Scientist: The target is a DUF4440 domain-containing protein from Bacillales, and the binder is a 74-residue minibinder.

Target sequence: MDNISLKEHLLQLEEELLKPDVRTSPEELSKRLADDFFEFGSSGNIFFKQDCLGEGGIGVRNMTLHDFEIHPLSENVVLTTYRLFDETKMVHTLRSSIWKRVNDLWQMFFHQGTPSSCTHISKEDTNYDG

Starting binder: SLEDRMSPDEVLDLMEQFLAMLAARGSDDEDHRRLARRSRRAMRRFRREGPGSEEARRELYRLFRRLVQVFPDR

What is the site like?

Colleague: It spans helices, strands and loops of the target, including a glycine-rich loop from Gly54 to Asn62 and a mix of charged and nonpolar side chains. Every structure and effect we discuss is computed, not measured. Each mutant is compared with the reference, the best design so far.

Scientist: Could Q17G+F71Y boost the binder's affinity?

Colleague: No, predicted binding falls sharply, with no reliable pose. Binder Gln17 lay against target Gly59 and hydrogen-bonded to the Val60 backbone, while binder Phe71 only grazed target Phe47 and Arg61. Glycine removes a side chain and may loosen the first helix, but either mutation could be responsible.

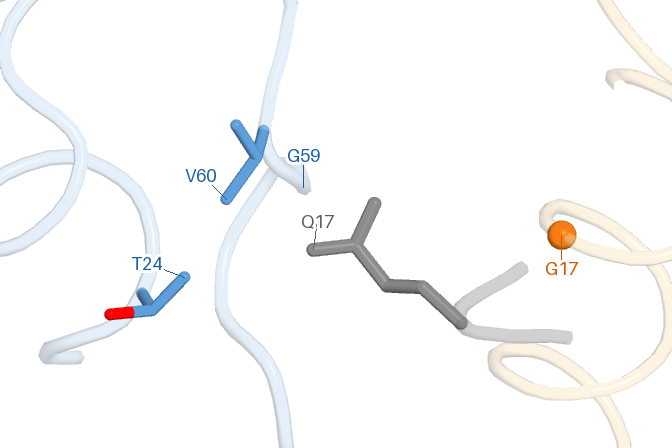
Q17G near target Thr24, Gly59 and Val60, with the old side chain gray, the new orange and target residues blue. Throughout, dashed lines are the polar contacts of just the one model drawn; some don't hold up in repeat predictions, and the text doesn't count them.

Scientist: How would you characterise the outcome of V68I+P72A?

Colleague: Predicted binding is impaired, and the placement becomes uncertain. Binder Val68 touched target Lys89 and made a backbone hydrogen bond to Arg61. Binder Pro72 nestled among target Phe47, Asp51, Cys52 and Ile58. Alanine may cover that patch less well, though the larger isoleucine could also matter.

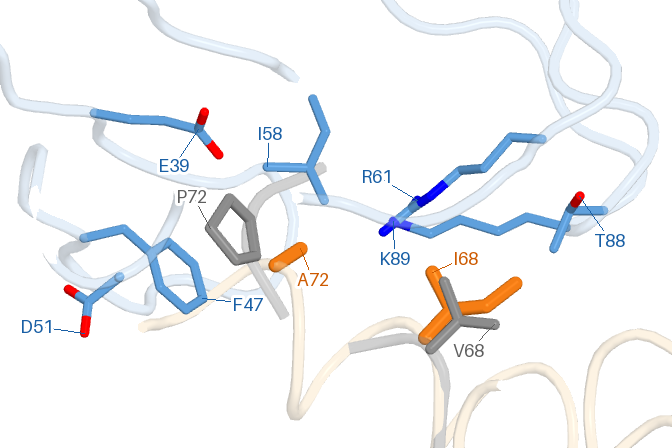
V68I+P72A overlaid on the reference pose, near target Phe47, Ile58, Arg61 and Lys89.

Scientist: True or false: M21T+P72K would cost the binder some binding.

Colleague: True, the predicted loss is large, and no convincing complex forms. Binder Met21 lay across target Gly56, Ile58 and Gly59. Threonine is shorter and more polar, and lysine brings charge to the proline's largely nonpolar patch, so both are plausible causes.

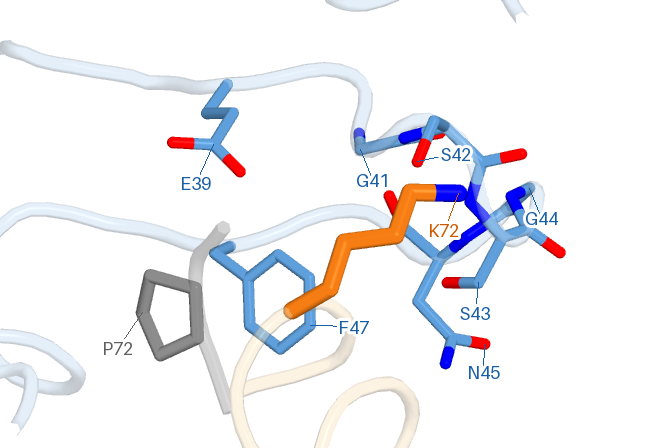
P72K overlaid on the reference pose, near target Glu39, Ser43, Asn45 and Phe47.

Scientist: Does R5E+R25Y strengthen the binder's hold?

Colleague: No, the modelled hold is much weaker, without a dependable pose. Binder Arg25 hydrogen-bonded to the backbone of target Asp51 and Gly57, which tyrosine would struggle to match. Binder Arg5 only brushed target Glu87 and Met90, but a glutamate there might repel Glu87.

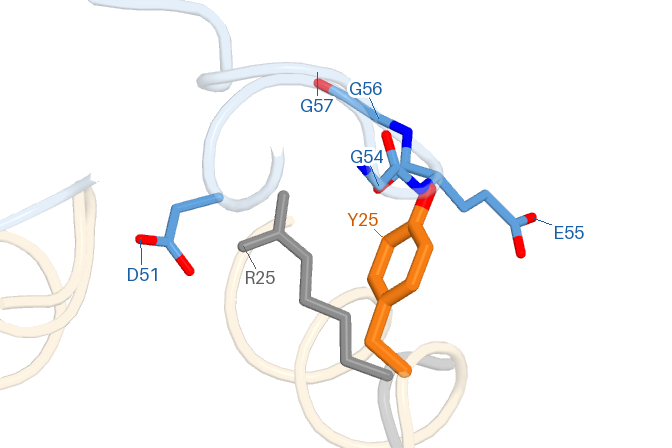
R25Y overlaid on the reference pose, near target Asp51, Glu55 and Gly57.

Scientist: Could R74P boost binding?

Colleague: Yes, it likely does, and it becomes the reference. The binder's terminal Arg74 formed a salt bridge with target Glu14 and several hydrogen bonds, but sat near the positive Arg23. Proline keeps contact with target Met108 and His111 and adds Phe37 and Ile58, while binder Asp73 gains a salt bridge to target Arg23. A compact, uncharged ring seems to suit this pocket.

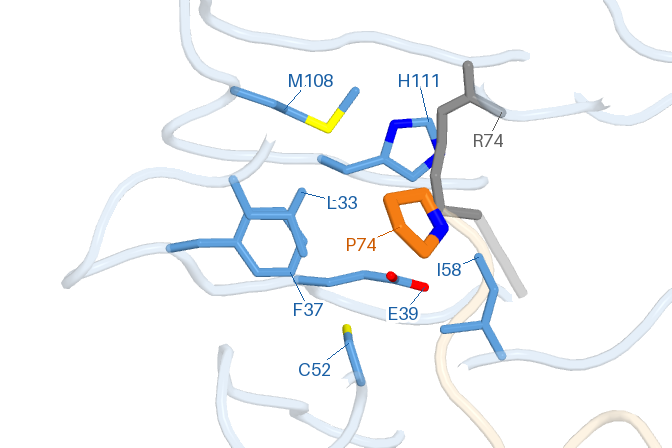
R74P among target Phe37, Ile58, Met108 and His111.

Scientist: What is the outcome of R5L?

Colleague: Predicted binding is badly impaired, with no trustworthy pose. Binder Arg5 rested against target Glu87, and leucine removes a positive charge beside that acid. Still, so small a contact hardly explains so large a loss.

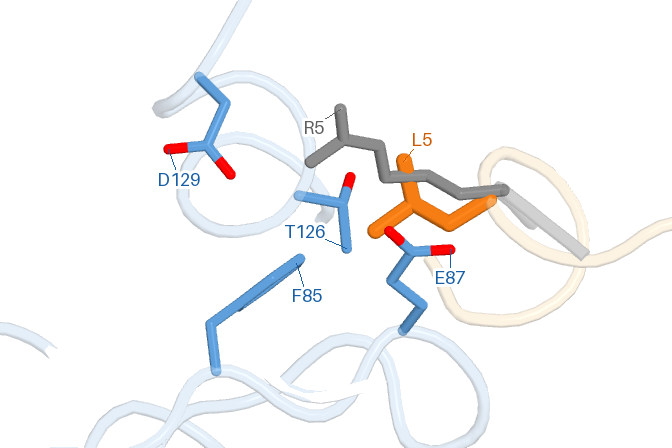
R5L overlaid on the reference pose, near target Phe85 and Glu87.

Scientist: True or false: A24K+F71V would cost some binding.

Colleague: True, a great deal in the prediction, which settles on no clear pose. Binder Ala24 sat against target Glu55, and binder Phe71 made a backbone hydrogen bond to target Arg61. Lysine might crowd its spot despite the complementary charge, or branched valine might distort the binder's tail.

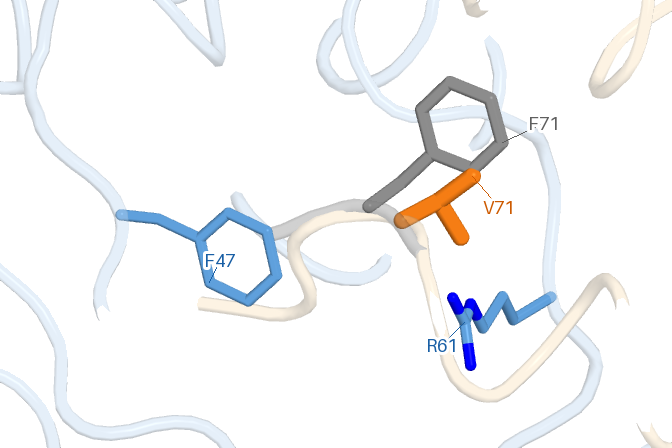
F71V near target Phe47 and Arg61.

Scientist: Does E55A+Q69D strengthen the hold?

Colleague: Yes, predicted binding strengthens, and both mutations join the reference. Binder position 55 has no steady target contact before or after. At binder position 69, aspartate still touches target Ser43, moves its backbone hydrogen bond from Ser43 to Asn45, and adds a salt bridge with Lys89. That charge pair is the likeliest explanation, though it isn't isolated. Meanwhile binder Arg25 gains a hydrogen bond to the target's Glu55 backbone, and binder Gln17 lets go of target Gly59 and Val60.

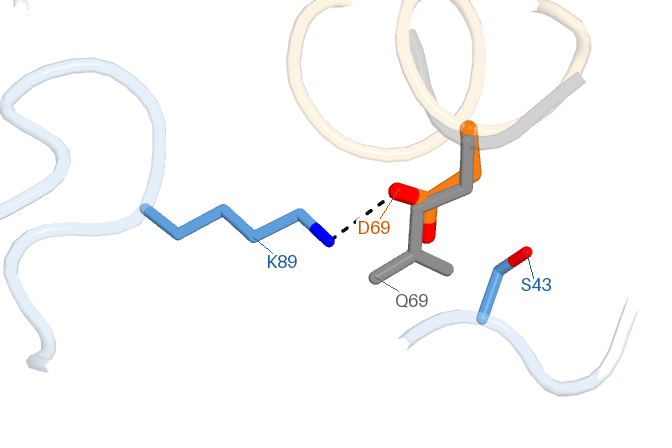
Q69D beside target Ser43 and Lys89.

Scientist: Could D4F boost affinity?

Colleague: No, binding likely stays level, so the reference keeps Asp4. That binder residue skimmed target Met90, whereas phenylalanine leans on target Glu87. An aromatic ring against an acidic loop residue apparently adds little.

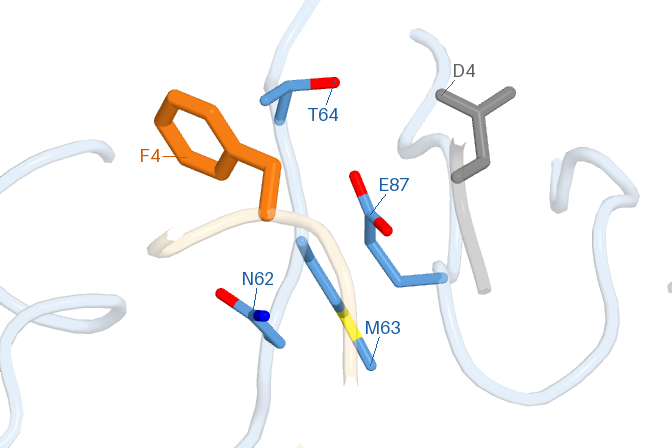
D4F near target Asn62, Met63, Thr64 and Glu87, with the old binder overlaid on the new pose.

Scientist: How would you characterise F18M+F71L?

Colleague: Severely impaired binding is predicted, and the pose is unresolved. Binder Phe18 covered target Gly59, while binder Phe71 made only glancing contact with target Phe47 and Ile58. A flat ring can lie well against glycine's exposed backbone, but both rings go at once, so neither can be singled out.

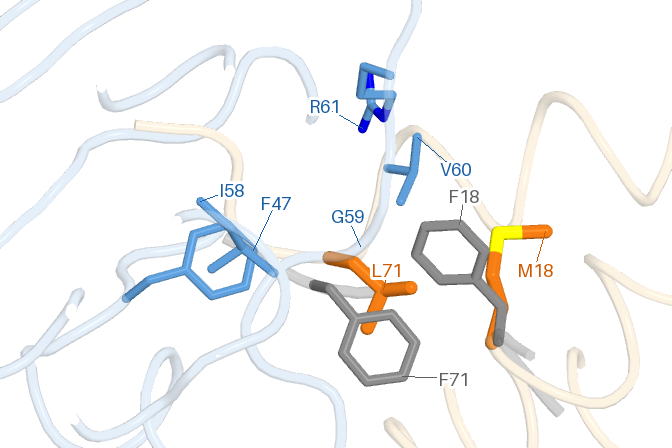
F18M+F71L near target Phe47, Ile58, Gly59 and Arg61.

Scientist: True or false: V68L+P72A would give up some binding.

Colleague: True, predicted binding drops steeply, again without a credible pose. Binder Val68 fitted against target Arg61 and Thr88, and binder Pro72 against target Phe47, Asp51, Cys52 and Ile58. Both P72A mutants fare poorly, which suggests the ring matters, but both also enlarge position 68.

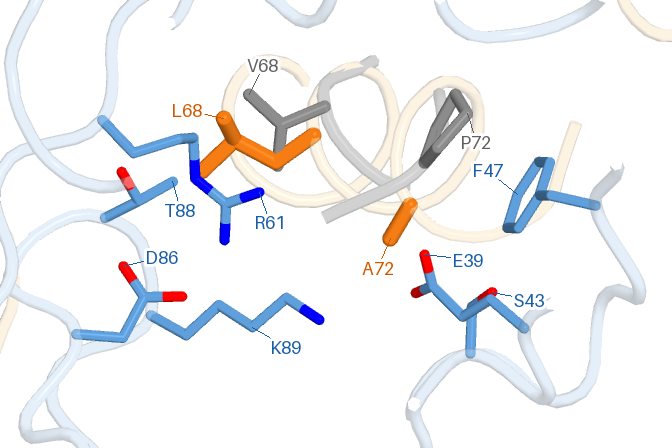
V68L+P72A overlaid on the reference pose, near target Phe47, Arg61, Thr88 and Lys89.

Scientist: Does D69Y tighten the hold?

Colleague: No, the computed hold is far weaker. The binder's tyrosine touches target Ser43 and Lys89, but loses the salt bridge and the backbone hydrogen bond to Asn45. Binder Gln17 regains its old contacts, evidently without compensating. This single mutation supports the idea that a small acid suits the space beside target Lys89.

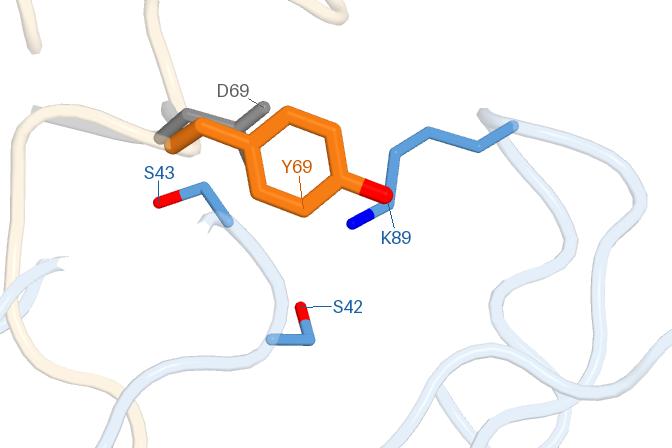
D69Y beside target Ser42, Ser43 and Lys89.

Scientist: Could R5L+M21R improve binding?

Colleague: No, it likely reduces binding greatly, and the model finds no firm placement. Binder Arg5 was just brushing target Met90, and binder Met21 covered target Gly56, Ile58 and Gly59. Arginine may fit that uncharged surface poorly, but R5L was already damaging alone.

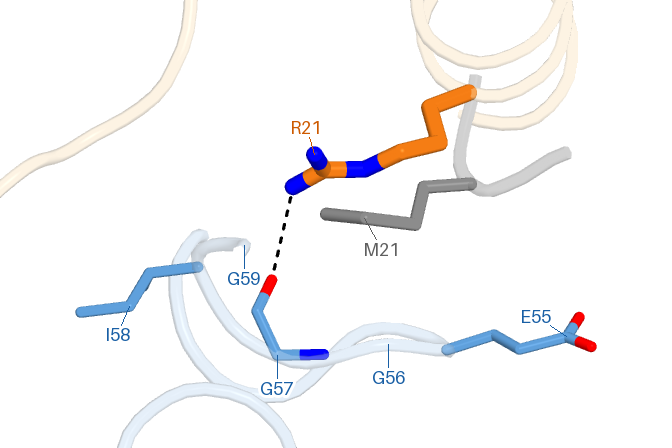
M21R near target Glu55, Gly56, Ile58 and Gly59.

Scientist: What is the outcome of L14R+D73Q?

Colleague: Improved binding is predicted, making this the reference. Binder Leu14 simply touched target Val60. Arginine keeps that contact and adds hydrogen bonds to the Val60 backbone and Asn62. Binder Asp73 had salt bridges with target Arg23, Arg61 and Arg95. Glutamine gives those up, but hydrogen-bonds to Arg61, lies against Met63, Leu84 and Arg95, and bonds through its backbone to Arg23 and Glu39. Either mutation, or both, could supply the gain.

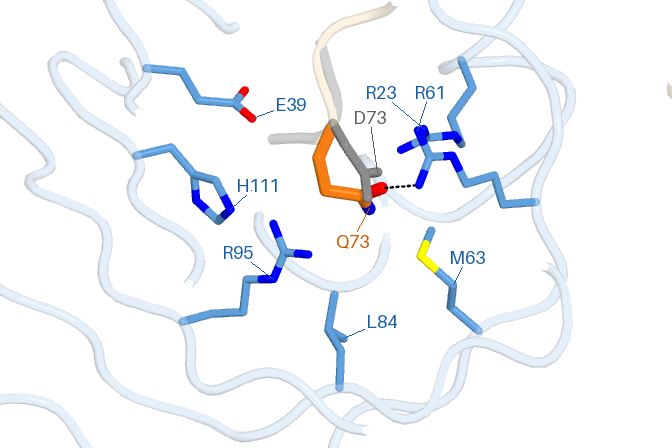
D73Q among target Arg23, Glu39, Arg61, Met63, Leu84 and Arg95.

Scientist: True or false: M21Q would cost some binding.

Colleague: True, the expected loss is large. The binder's glutamine hydrogen-bonds to the backbone of target Gly56 but loses methionine's contacts with Ile58 and Gly59. The pose shifts, and binder Arg25 leaves target Gly54 and Glu55. With this mutation isolated, nonpolar coverage of the loop appears worth more than an added hydrogen bond.

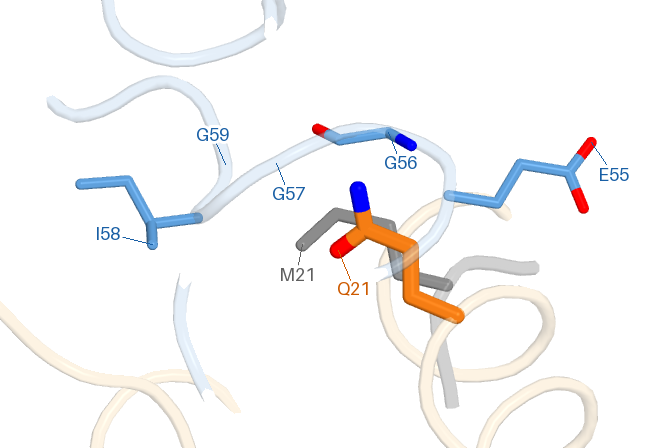
M21Q beside target Gly56, Ile58 and Gly59.

Scientist: Does F71M+Q73D strengthen the hold?

Colleague: No, modelled binding gets much weaker. Binder Asp73 restores the salt bridges to target Arg23, Arg61 and Arg95 but no longer touches Leu84. Binder Met71 swaps phenylalanine's faint contacts for a backbone hydrogen bond to target Arg61, and binder Arg14 loses its bond to target Asn62. Salt bridges don't guarantee a better prediction, though the loss may come from either mutation.

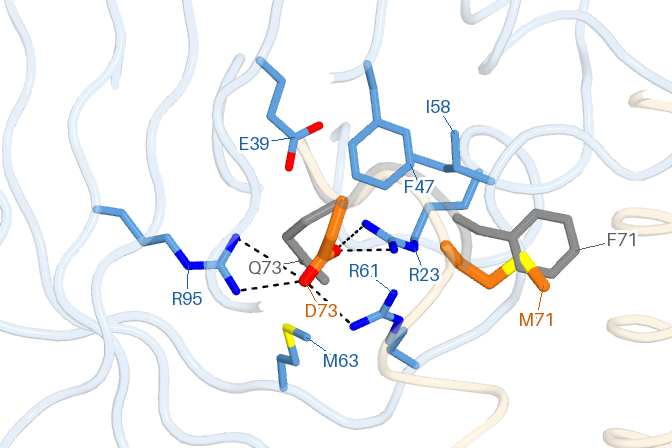
F71M+Q73D near target Arg23, Phe47, Arg61 and Arg95.

Scientist: Could P74L boost affinity?

Colleague: No, it likely lowers it considerably. Leucine keeps the binder's contacts with target Phe37, Met108 and His111, reaches Glu39 and Ile58, and makes backbone hydrogen bonds to Arg23 and Glu39. Yet the binder adopts a different pose. Proline's compactness and rigidity may therefore matter more than nonpolar character alone.

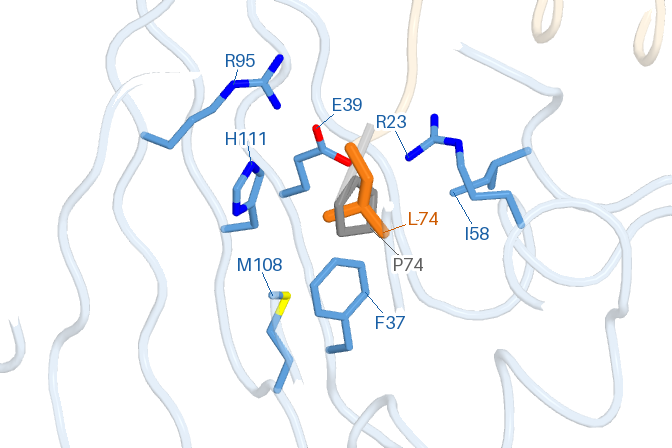
P74L among target Arg23, Phe37, Glu39, Ile58, Met108 and His111.

Scientist: How would you characterise R14Y+M21A?

Colleague: Predicted binding is heavily impaired. Binder Tyr14 still touches target Val60 but lacks arginine's hydrogen bonds to it and Asn62. Binder Ala21 leaves target Gly56, Ile58 and Gly59, only grazing Glu55. Both mutations loosen contact with the same loop, and a new salt bridge from binder Arg5 to target Glu87 doesn't offset that.

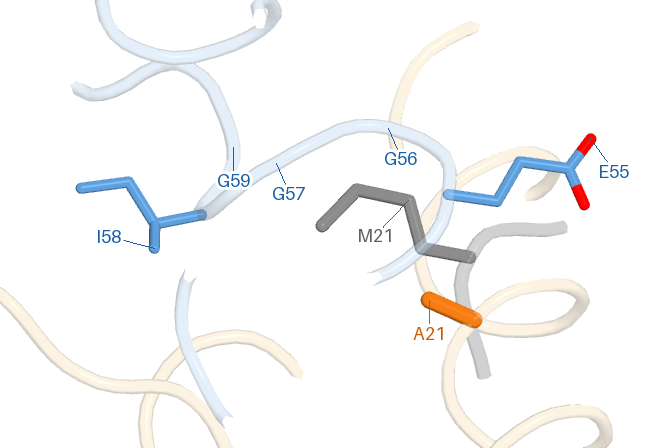
M21A near target Glu55, Gly56, Ile58 and Gly59.

Scientist: True or false: F71M+P74L would cost some binding.

Colleague: True, the prediction shows a large loss. Binder Met71, like phenylalanine, makes only faint contact. Binder Leu74 gains target Ile58 and backbone hydrogen bonds to Arg23 and Glu39, but loses Phe37. The pose shifts, and binder Arg25 loses its bond to target Asp51. This echoes P74L alone, so methionine's share is unclear.

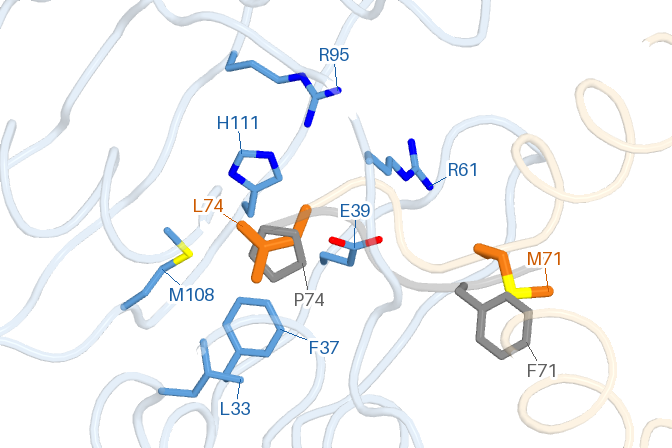
F71M+P74L near target Phe37, Glu39, Arg61, Met108 and His111.

Scientist: Which design is best overall?

Colleague: The one carrying L14R+E55A+Q69D+D73Q+R74P. It is predicted to bind far better than the start, with a confidently modelled interface.

Final binder: SLEDRMSPDEVLDRMEQFLAMLAARGSDDEDHRRLARRSRRAMRRFRREGPGSEAARRELYRLFRRLVDVFPQP

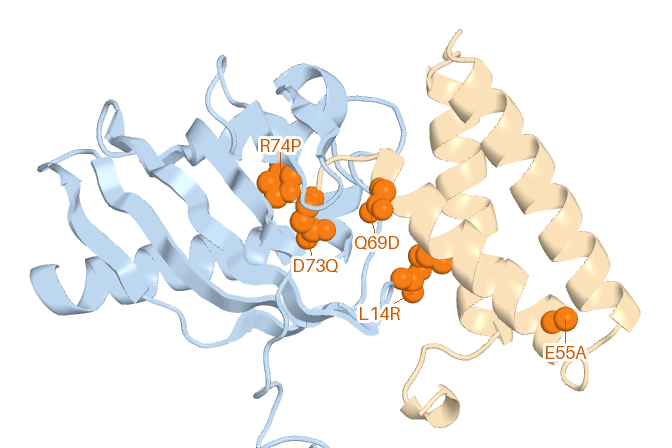
The whole final complex, with the target pale blue, the binder pale orange and side chains that differ from the start as orange spheres.

Scientist: So what does this target want from a binder?

Colleague: The predictions favor two main areas of contact. Along the target's glycine-rich loop, the binder's first helix presents nonpolar Met21 and aromatic Phe18, flanked by Arg14 and Arg25, which hydrogen-bond to the target backbone. Toward the binder's C-terminus, they favor a small acid at 69 facing target Lys89, proline at 72 against target Phe47 and Ile58, neutral polar glutamine at 73, and compact proline at 74 against target Phe37, Met108 and His111.

The clearest things to avoid, from single mutations, are glutamine at binder position 21, tyrosine at 69, leucine at 5, and a longer, flexible side chain at 74. The preferences at 14, 18, 25, 72 and 73 rest on paired mutations and are less certain. The same caution applies to keeping binder Val68 and Phe71, although every mutant that replaces either is predicted to bind worse.